Sequence changes in a 66-residue minibinder against an Lsr2 DNA-binding domain-containing protein from Streptomyces

The surface covered by the binder was mostly nonpolar. At its center, leucine, valine and phenylalanine side chains from target helices and a strand formed a greasy patch, with a tyrosine and a tryptophan close by. On one side ran a loop rich in proline; on the other, a loop carrying an exposed aspartate. The target was the Lsr2 DNA-binding domain-containing protein from Streptomyces, and the sequence used may be one domain of it. Structures and effects alike were computed, by comparing how a prediction model judged each interface, and nothing was measured.

Target sequence: MQPPVNWASVESDLQLRLPEDYKQLTAAYDPGCFANFLWVYDPRHTSVHVNLLGPARDRTRAQIQDDYARESCPAPVDPQFLLPCGGTDNGEDFFLITDPEDDPDAWTIIVNQARGPGRYTFDGNLTRFLVAVFSGSTTVPQFPEGLLQGDISFKPSDLDQWSPPLPPVTPPVSTDEIRIWARANGYEVPVRGRIPADVRQAWEQADESH

Starting binder sequence: MEIKEKKAEAMRKASKLFKKYGKDFGKFIENNSALFLLIFLAYSEDLDEFIKKVEKEIKKWLKKKK

Folding the sequences together gives this model.
Amino acid sequence: MQPPVNWASVESDLQLRLPEDYKQLTAAYDPGCFANFLWVYDPRHTSVHVNLLGPARDRTRAQIQDDYARESCPAPVDPQFLLPCGGTDNGEDFFLITDPEDDPDAWTIIVNQARGPGRYTFDGNLTRFLVAVFSGSTTVPQFPEGLLQGDISFKPSDLDQWSPPLPPVTPPVSTDEIRIWARANGYEVPVRGRIPADVRQAWEQADESH
Amino acid sequence: MEIKEKKAEAMRKASKLFKKYGKDFGKFIENNSALFLLIFLAYSEDLDEFIKKVEKEIKKWLKKKK
Repeated sequence: MQPPVNWASVESDLQLRLPEDYKQLTAAYDPGCFANFLWVYDPRHTSVHVNLLGPARDRTRAQIQDDYARESCPAPVDPQFLLPCGGTDNGEDFFLITDPEDDPDAWTIIVNQARGPGRYTFDGNLTRFLVAVFSGSTTVPQFPEGLLQGDISFKPSDLDQWSPPLPPVTPPVSTDEIRIWARANGYEVPVRGRIPADVRQAWEQADESH
Repeated sequence: MEIKEKKAEAMRKASKLFKKYGKDFGKFIENNSALFLLIFLAYSEDLDEFIKKVEKEIKKWLKKKK
């Protein structure tokens, strides 16, 4: 795991508060790439091109305005409300729509076409967007058709292996195993039927895995 | 920390999928841990939806193994 982000410093540099789901995402994943295709911008990236604090915001705003002027149509969102939060190996960018500024947890997602005025909007936060994309419950037209054909991997930018910060999944334990333990530890338990709640609680507290 | 407690509760609820899927649930977690964690982060406030999403992904993954 990379060192934790100093969010007070990041938010001071951006002059914005950031959504809690984005902060939790960066705490759970090192800087890296999903599905060998999609990058979430992280303030810890060594590459400025995928760093949240890099120069992409001003360049992207200008490019969006130029694309819409070239197509003689209005932008669907004022580019001043767009914070780049990720991109793809095909050149798509996706953004938090930072309105309302005082409620970051309400911010939603827009994806731009790599070149041109095409846009896709998603009515949810960043983690919901990523689940929708990688589970296939939404289809971003600009993303490749084969994106979901393999397992969804995450590869850190460093060579170190990433491990998800989750507690181990505990298999269910047979009631017979609990009864054997309980009798060995001096509890009275029925031969059959439901394990008494106090016995089950005692068994759970004795479990080393917790 | 509150997120640690939510992770533990989510994993306890998810462990009940061992009854339905047996060893395949463990293999799913090993091969799809990145997506599994995303689902948890997105649905940590609605553990019923979290379980529904996980089961849907297990079924999809099992079809691809053929």

The binder was modelled as three helices. Helix 1 lay along the target's proline-rich loop (Pro164 to Pro172), helix 2 covered the nonpolar patch around the target's Leu130, and helix 3 reached the target's Ser135 and Asp151. The starting design served as the first running best.

Round 1 combined F18L + A34L + L41K. In the running best, the binder's Phe18, on helix 1, lay against the target's Val169, Thr170, Pro171 and Pro172. On helix 2, Ala34 touched the target's Trp162 and made a backbone hydrogen bond to Tyr29, while Leu41 contacted the target's Gln24, Leu25 and Tyr29. Here F18L + A34L + L41K was predicted to lower binding by a wide margin, and the running best was kept. The binder was no longer placed with confidence, so no new contacts could be read. One likely contributor was the lysine at 41, which set a positive charge beside the target's nonpolar Leu25.

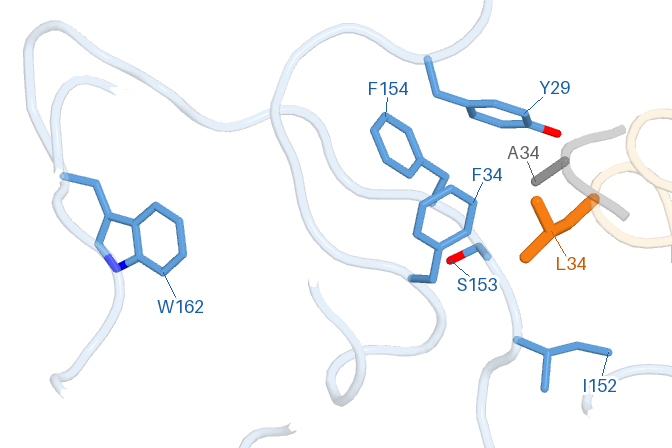
Close-up of A34L, with the old side chain in gray, the new one in orange, and the target's Tyr29, Phe34, Ile152, Ser153, Phe154 and Trp162 in blue. The close-ups each come from a single predicted structure, whose polar contacts are dashed; the text goes by what most predictions agree on, which may be fewer bonds.

Round 2 combined M11L + F36I + L38F. The binder's Met11, on helix 1, touched the target's Leu166, Pro167 and Val169. On helix 2, Phe36 touched the target's Leu166, and Leu38 contacted Tyr29, Phe34 and Leu130 and made a backbone hydrogen bond to Tyr29. M11L + F36I + L38F was predicted to weaken binding greatly, and the mutations were dropped. The pose shifted: Phe38 now met the target's Leu25, Phe34, Leu130 and Phe134, while Leu11 and Ile36 held no lasting contact. The hydrogen bond from the binder's Lys7 to the target's Pro165 was also lost. The bulkier ring at 38 may have pushed the binder out of place, although the three mutations were not separated.

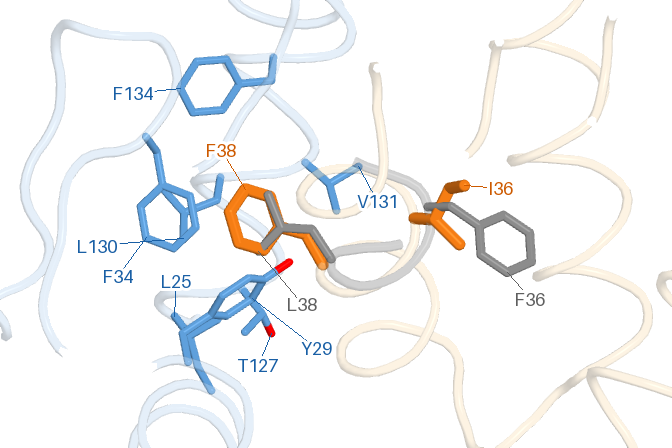
Close-up of L38F and F36I, with the target's Leu25, Tyr29, Phe34, Thr127, Leu130, Val131 and Phe134.

Round 3 combined K7P + L38V + W61N. The side chain of the binder's Lys7, on helix 1, hydrogen-bonded to the backbone of the target's Pro165 and lay against Leu166 and Pro167. Leu38 sat on the nonpolar patch as before, and Trp61, on helix 3, hydrogen-bonded to the target's Asp151. The combination was expected to weaken binding severely, and the running best stood. The model gave no reliable placement from which to read contacts. Proline at 7 lacked the charged side chain that had reached Pro165, which probably contributed to the loss.

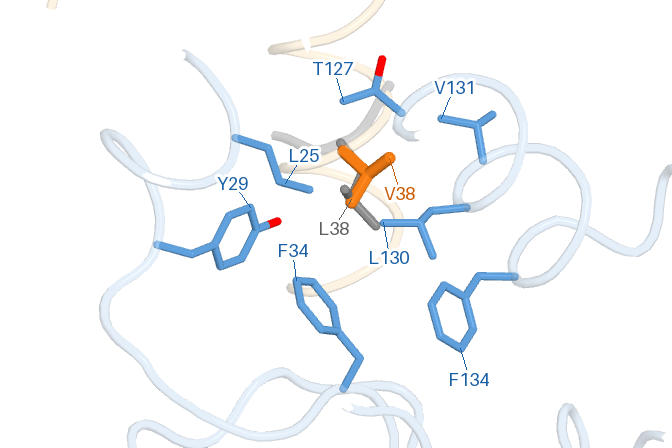
Close-up of L38V, with the target's Leu25, Tyr29, Phe34, Thr127, Leu130, Val131 and Phe134.

Round 4 tested G26A alone. The binder's Gly26, on helix 2, had no lasting contact with the target. Swapped into the running best, the G26A change was predicted to leave binding to the target essentially unaltered, and it was not carried forward. Ala26 also stayed clear of the target. Two contacts elsewhere disappeared, from the binder's Lys7 to Leu166 and from Lys64 to the backbone of Gly150. The small effect was consistent with adding one small nonpolar group away from the interface.

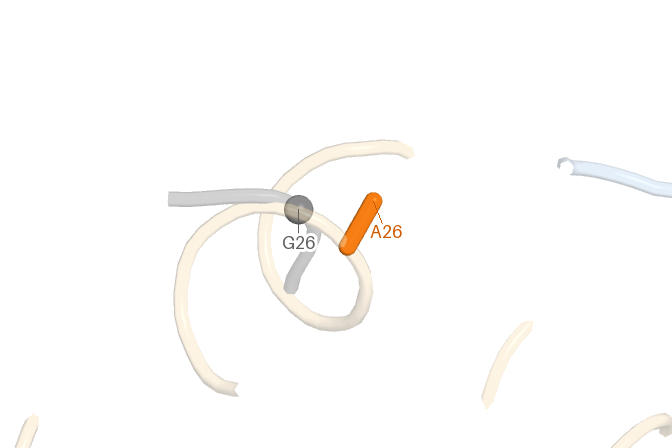
Close-up of G26A, where no target residue is close enough to be drawn.

Round 5 combined S15D + N32T + E57K. The binder's Ser15, on helix 1, made only marginal contact with the target's Val169, Thr170 and Pro172. Asn32, on helix 2, was similarly marginal to Asp151 and Ile152, and Glu57, on helix 3, lay against the target's Ser135. Here S15D + N32T + E57K was predicted to lower binding by a large amount, and the running best was unchanged. No dependable pose emerged. Aspartate at 15 brought a negative charge to a largely nonpolar stretch of the target, a plausible part of the cause.

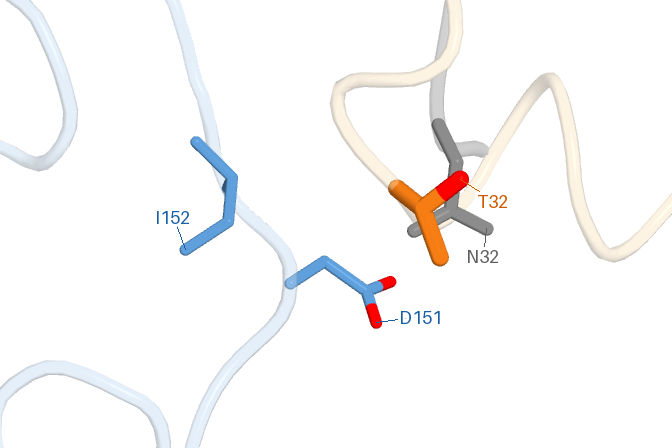
Close-up of N32T, with the variant laid onto the earlier design's pose and the target's Asp151 and Ile152 drawn.

Round 6 combined F18L + A34G + I39R. Phe18 and Ala34 held the contacts described in round 1, and the binder's Ile39, on helix 2, touched the target's Val131. F18L + A34G + I39R was predicted to weaken binding drastically, and none of it was kept. The new side chains could not be placed with confidence. Arginine at 39 put a positive charge where a nonpolar side chain had met a valine, which likely counted against the set.

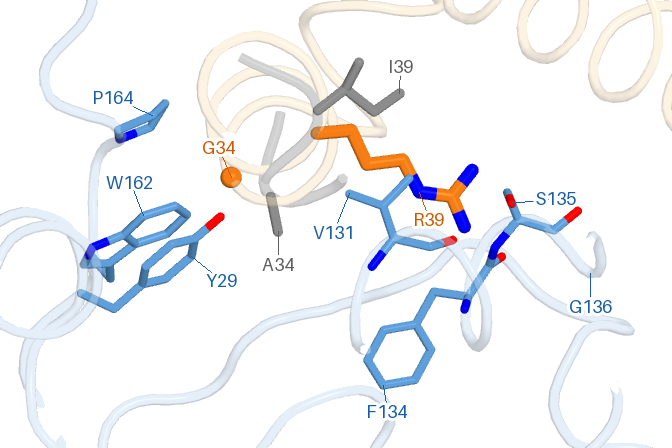
Close-up of A34G and I39R, with the variant laid onto the earlier design's pose and the target's Tyr29, Val131, Phe134, Ser135, Gly136, Trp162 and Pro164 drawn.

Round 7 combined F36K + Y43F + W61F. The binder's Phe36 touched the target's Leu166, Tyr43, in the loop after helix 2, lay against Arg128, and Trp61 hydrogen-bonded to Asp151. This set was expected to weaken binding heavily, and the running best remained in place. Again the predicted pose was too uncertain to yield contacts. A charged lysine facing the target's Leu166 was a poor match in polarity and may have contributed.

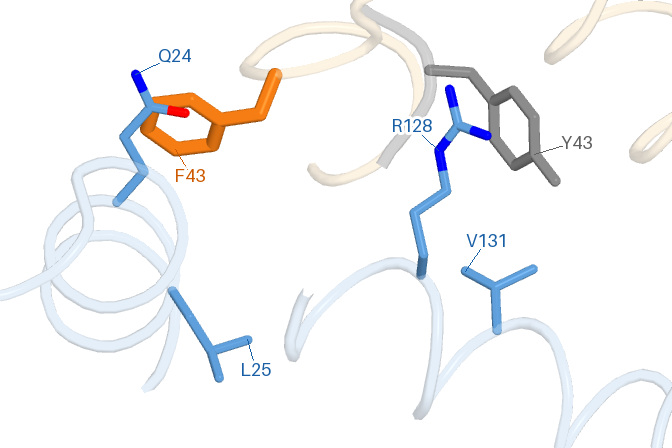
Close-up of Y43F, with the variant laid onto the earlier design's pose and the target's Gln24, Leu25, Arg128 and Val131 drawn.

Round 8 combined L35I + L38I + E57K. The binder's Leu35, on helix 2, was only loosely near the target's Phe134 and Ile152. Leu38 covered Tyr29, Phe34 and Leu130, and Glu57 touched Ser135. Swapped into the running best, the L35I + L38I + E57K change was predicted to impair binding to the target severely, and it was discarded. No contacts could be assigned with confidence. Isoleucine matches leucine in size and nonpolar character, so neither trait offered a ready explanation, and the share of each mutation stayed unknown.

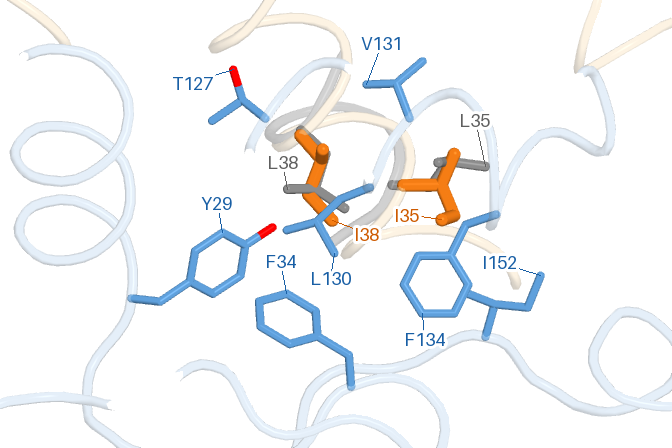
Close-up of L38I and L35I, with the target's Tyr29, Phe34, Thr127, Leu130, Val131, Phe134 and Ile152.

Round 9 tested K53L alone. The binder's Lys53, on helix 3, sat at the margin of the interface, only loosely near the target's Ser135 and Ser137. Here K53L was predicted to raise binding, and it was carried forward into a new running best. Leu53 itself held no lasting contact, and the binder's Leu37 no longer touched the target's Ala28. The contacts therefore did not explain the gain.

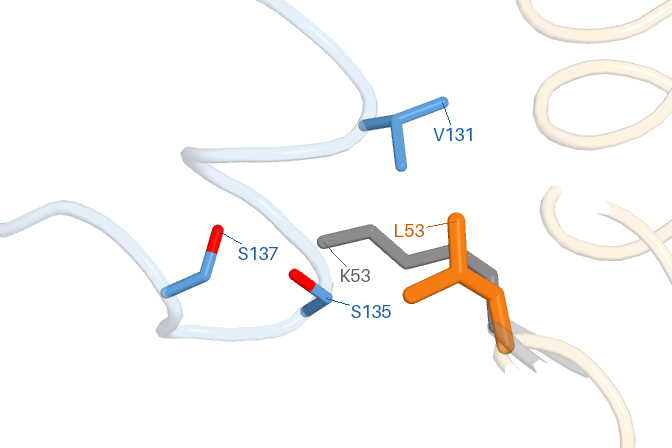
Close-up of K53L, with the target's Val131, Ser135 and Ser137.

Round 10 combined Y43K + K60Y + K64R on the K53L background. The binder's Tyr43 lay against the target's Arg128. On helix 3, the side chains of Lys60 and Lys64 hydrogen-bonded to the target's backbone, the first at Ser135 and the second at Leu148 and Gly150. Y43K + K60Y + K64R was predicted to weaken binding by a large margin, and K53L alone was retained. The model did not settle on a trustworthy pose. Lysine at 43 placed a positive charge beside the target's Arg128, so repulsion between like charges may have played a part.

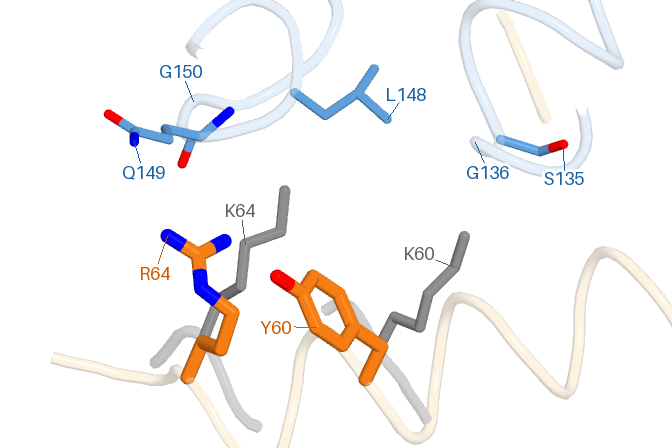
Close-up of K64R and K60Y, with the variant laid onto the earlier design's pose and the target's Ser135, Gly136, Leu148, Gln149 and Gly150 drawn.

Round 11 tested M1P alone. The binder's Met1, at the flexible start of the chain, had no lasting contact with the target. M1P was expected to weaken binding, clearly though not drastically, and the running best was kept. Pro1 made no lasting contact either, and nothing in the interface accounted for the loss.

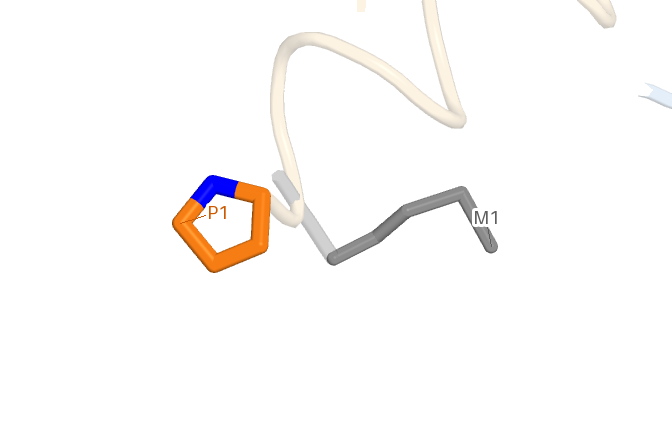
Close-up of M1P, with the old binder laid onto the new pose and no target residue close enough to be drawn.

Round 12 combined L38F + Y43F + E57I. In the running best, the binder's Leu38 touched the target's Tyr29, Leu130 and Val131 and kept its backbone hydrogen bond to Tyr29. Tyr43 lay against Arg128 and Glu57 against Ser135. Swapped into the running best, the L38F + Y43F + E57I change was predicted to impair binding to the target greatly, and it was not adopted. Phe43 and Ile57 kept their predecessors' contacts, but Phe38 turned to the target's Leu25, Phe34, Leu130 and Phe134 as the pose shifted. Contacts from the binder's Lys7 to Pro165, Ser33 to Pro164 and Ala34 to Trp162 were lost. A similar shift had accompanied L38F in round 2, which suggested that the larger ring fitted poorly.

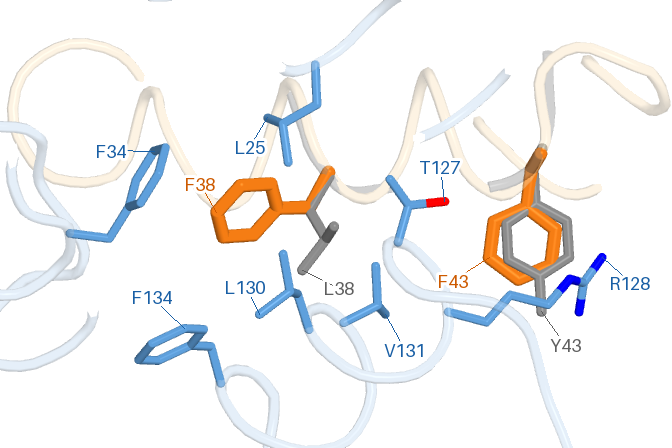
Close-up of L38F and Y43F, with the old binder laid onto the new pose and the target's Leu25, Phe34, Thr127, Arg128, Leu130, Val131 and Phe134 drawn.

Round 13 combined R12K + L38I + A42R. The binder's Arg12, on helix 1, had no lasting contact. Leu38 sat on the nonpolar patch, and Ala42, at the end of helix 2, touched the target's Thr127 and Arg128 and made a backbone hydrogen bond to Arg128. Here R12K + L38I + A42R was predicted to lower binding very substantially, and the running best stood. The variant's contacts could not be read reliably. Arginine at 42 was both bulkier than alanine and positively charged beside the target's Arg128, a probable source of strain.

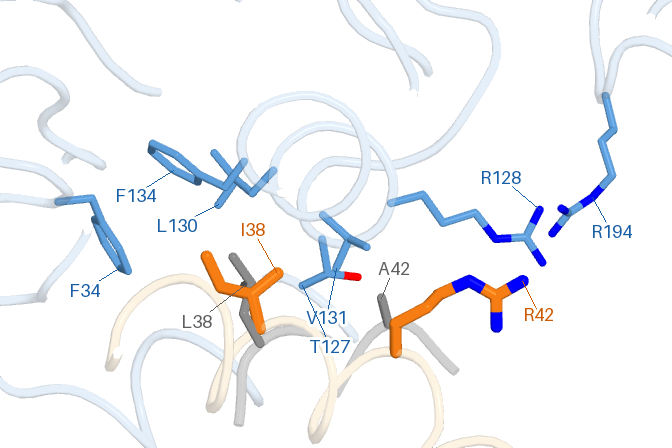
Close-up of L38I and A42R, with the target's Phe34, Thr127, Arg128, Leu130, Val131, Phe134 and Arg194.

Round 14 combined R12Q + A42S + L53I. Arg12 and Leu53 had no lasting contact with the target, and Ala42 held the contacts given in round 13. R12Q + A42S + L53I was predicted to weaken binding markedly, by a large margin, and Leu53 stayed in the running best. Ser42 kept the alanine's contacts and added side-chain hydrogen bonds to the target's Arg128, while Gln12 and Ile53 touched nothing steadily. The binder's Ser15 gained contact with Pro171, but Trp61 lost its hydrogen bond to Asp151. That loss may have mattered, yet the contacts did not fully explain so large a drop.

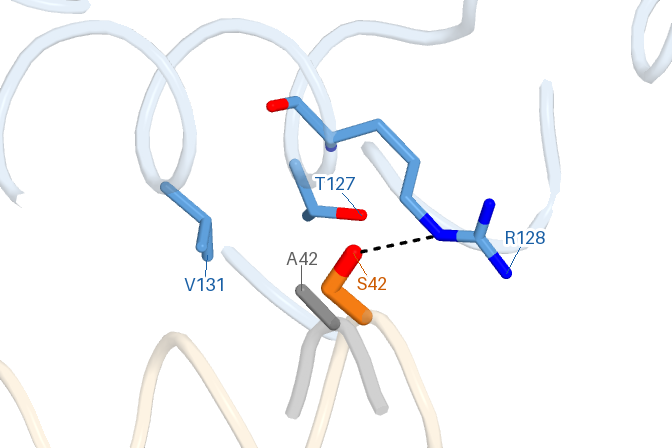
Close-up of A42S, with the target's Thr127, Arg128 and Val131.

Round 15 combined A8R + S33A + E57Q. The binder's Ala8, on helix 1, only grazed the target's Pro167. Ser33, on helix 2, touched Pro164, and Glu57, on helix 3, touched Ser135. The set was expected to improve binding, and all three mutations joined K53L in the running best. Arg8 formed a salt bridge with the target's Glu208, Ala33 kept the contact with Pro164, and the side chain of Gln57 hydrogen-bonded to the backbone of Ser135. The binder's Asn32, Leu35 and Phe36 gained contacts with Ile152, Phe134 and Val169, while Leu41 lost Gln24 and Tyr29. The pairing of opposite charges at 8 probably helped, but the gain could not be divided among the three.

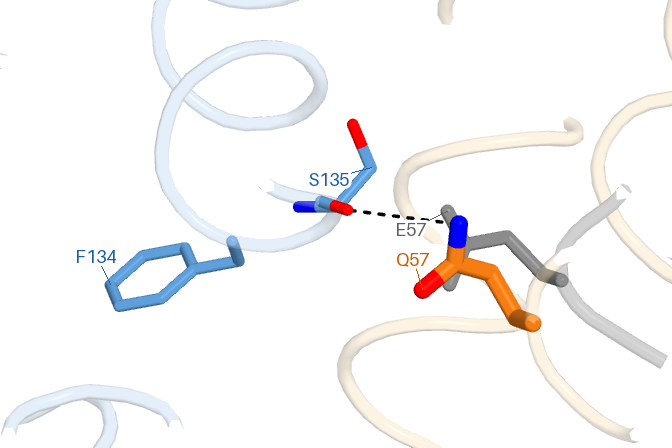
Close-up of E57Q, with the target's Phe134 and Ser135.

The overall best was therefore the starting design with A8R + S33A + K53L + E57Q, predicted to bind far better than the start and modelled with a confident interface.

Final binder sequence: MEIKEKKREAMRKASKLFKKYGKDFGKFIENNAALFLLIFLAYSEDLDEFIKLVEKQIKKWLKKKK

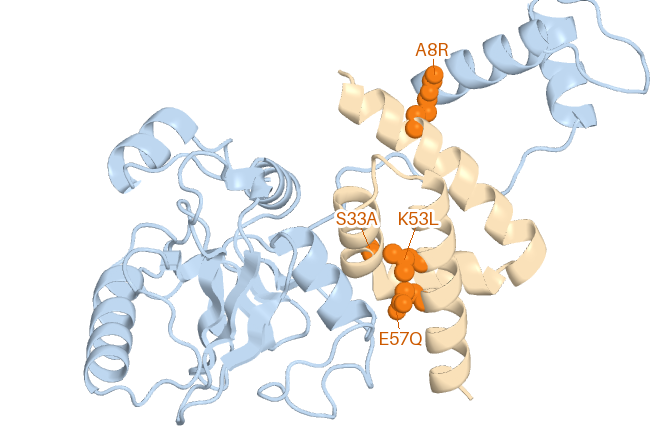
The whole final complex, with the target in pale blue, the binder in pale orange, and the side chains that differ from the start as orange spheres.

Taken together, the predictions favored a binder whose second helix offered a nonpolar face to the target's central patch. Leucine was retained at 35, 37, 38 and 41, and isoleucine at 39. At 38, phenylalanine, valine and isoleucine all appeared in sets with large predicted losses, though never alone. Alanine at 34 and 42 suited close quarters; larger and smaller replacements at 34, and serine or arginine at 42, likewise fell in losing sets. Phenylalanine at 18 and 36 covered the proline-rich loop. Around the rim, the favored side chains were polar or charged: lysine at 7, 60 and 64 to reach the target's backbone, arginine at 8 to meet Glu208, glutamine at 57 for Ser135, and tryptophan at 61 for Asp151. In the final model, Arg12 also paired with the target's Glu204. Leucine at 53 was favored on its own evidence, without a contact to explain it. The predictions advised against charge facing the nonpolar patch and against added positive charge beside Arg128, with the caution that those mutations were tried only in combination.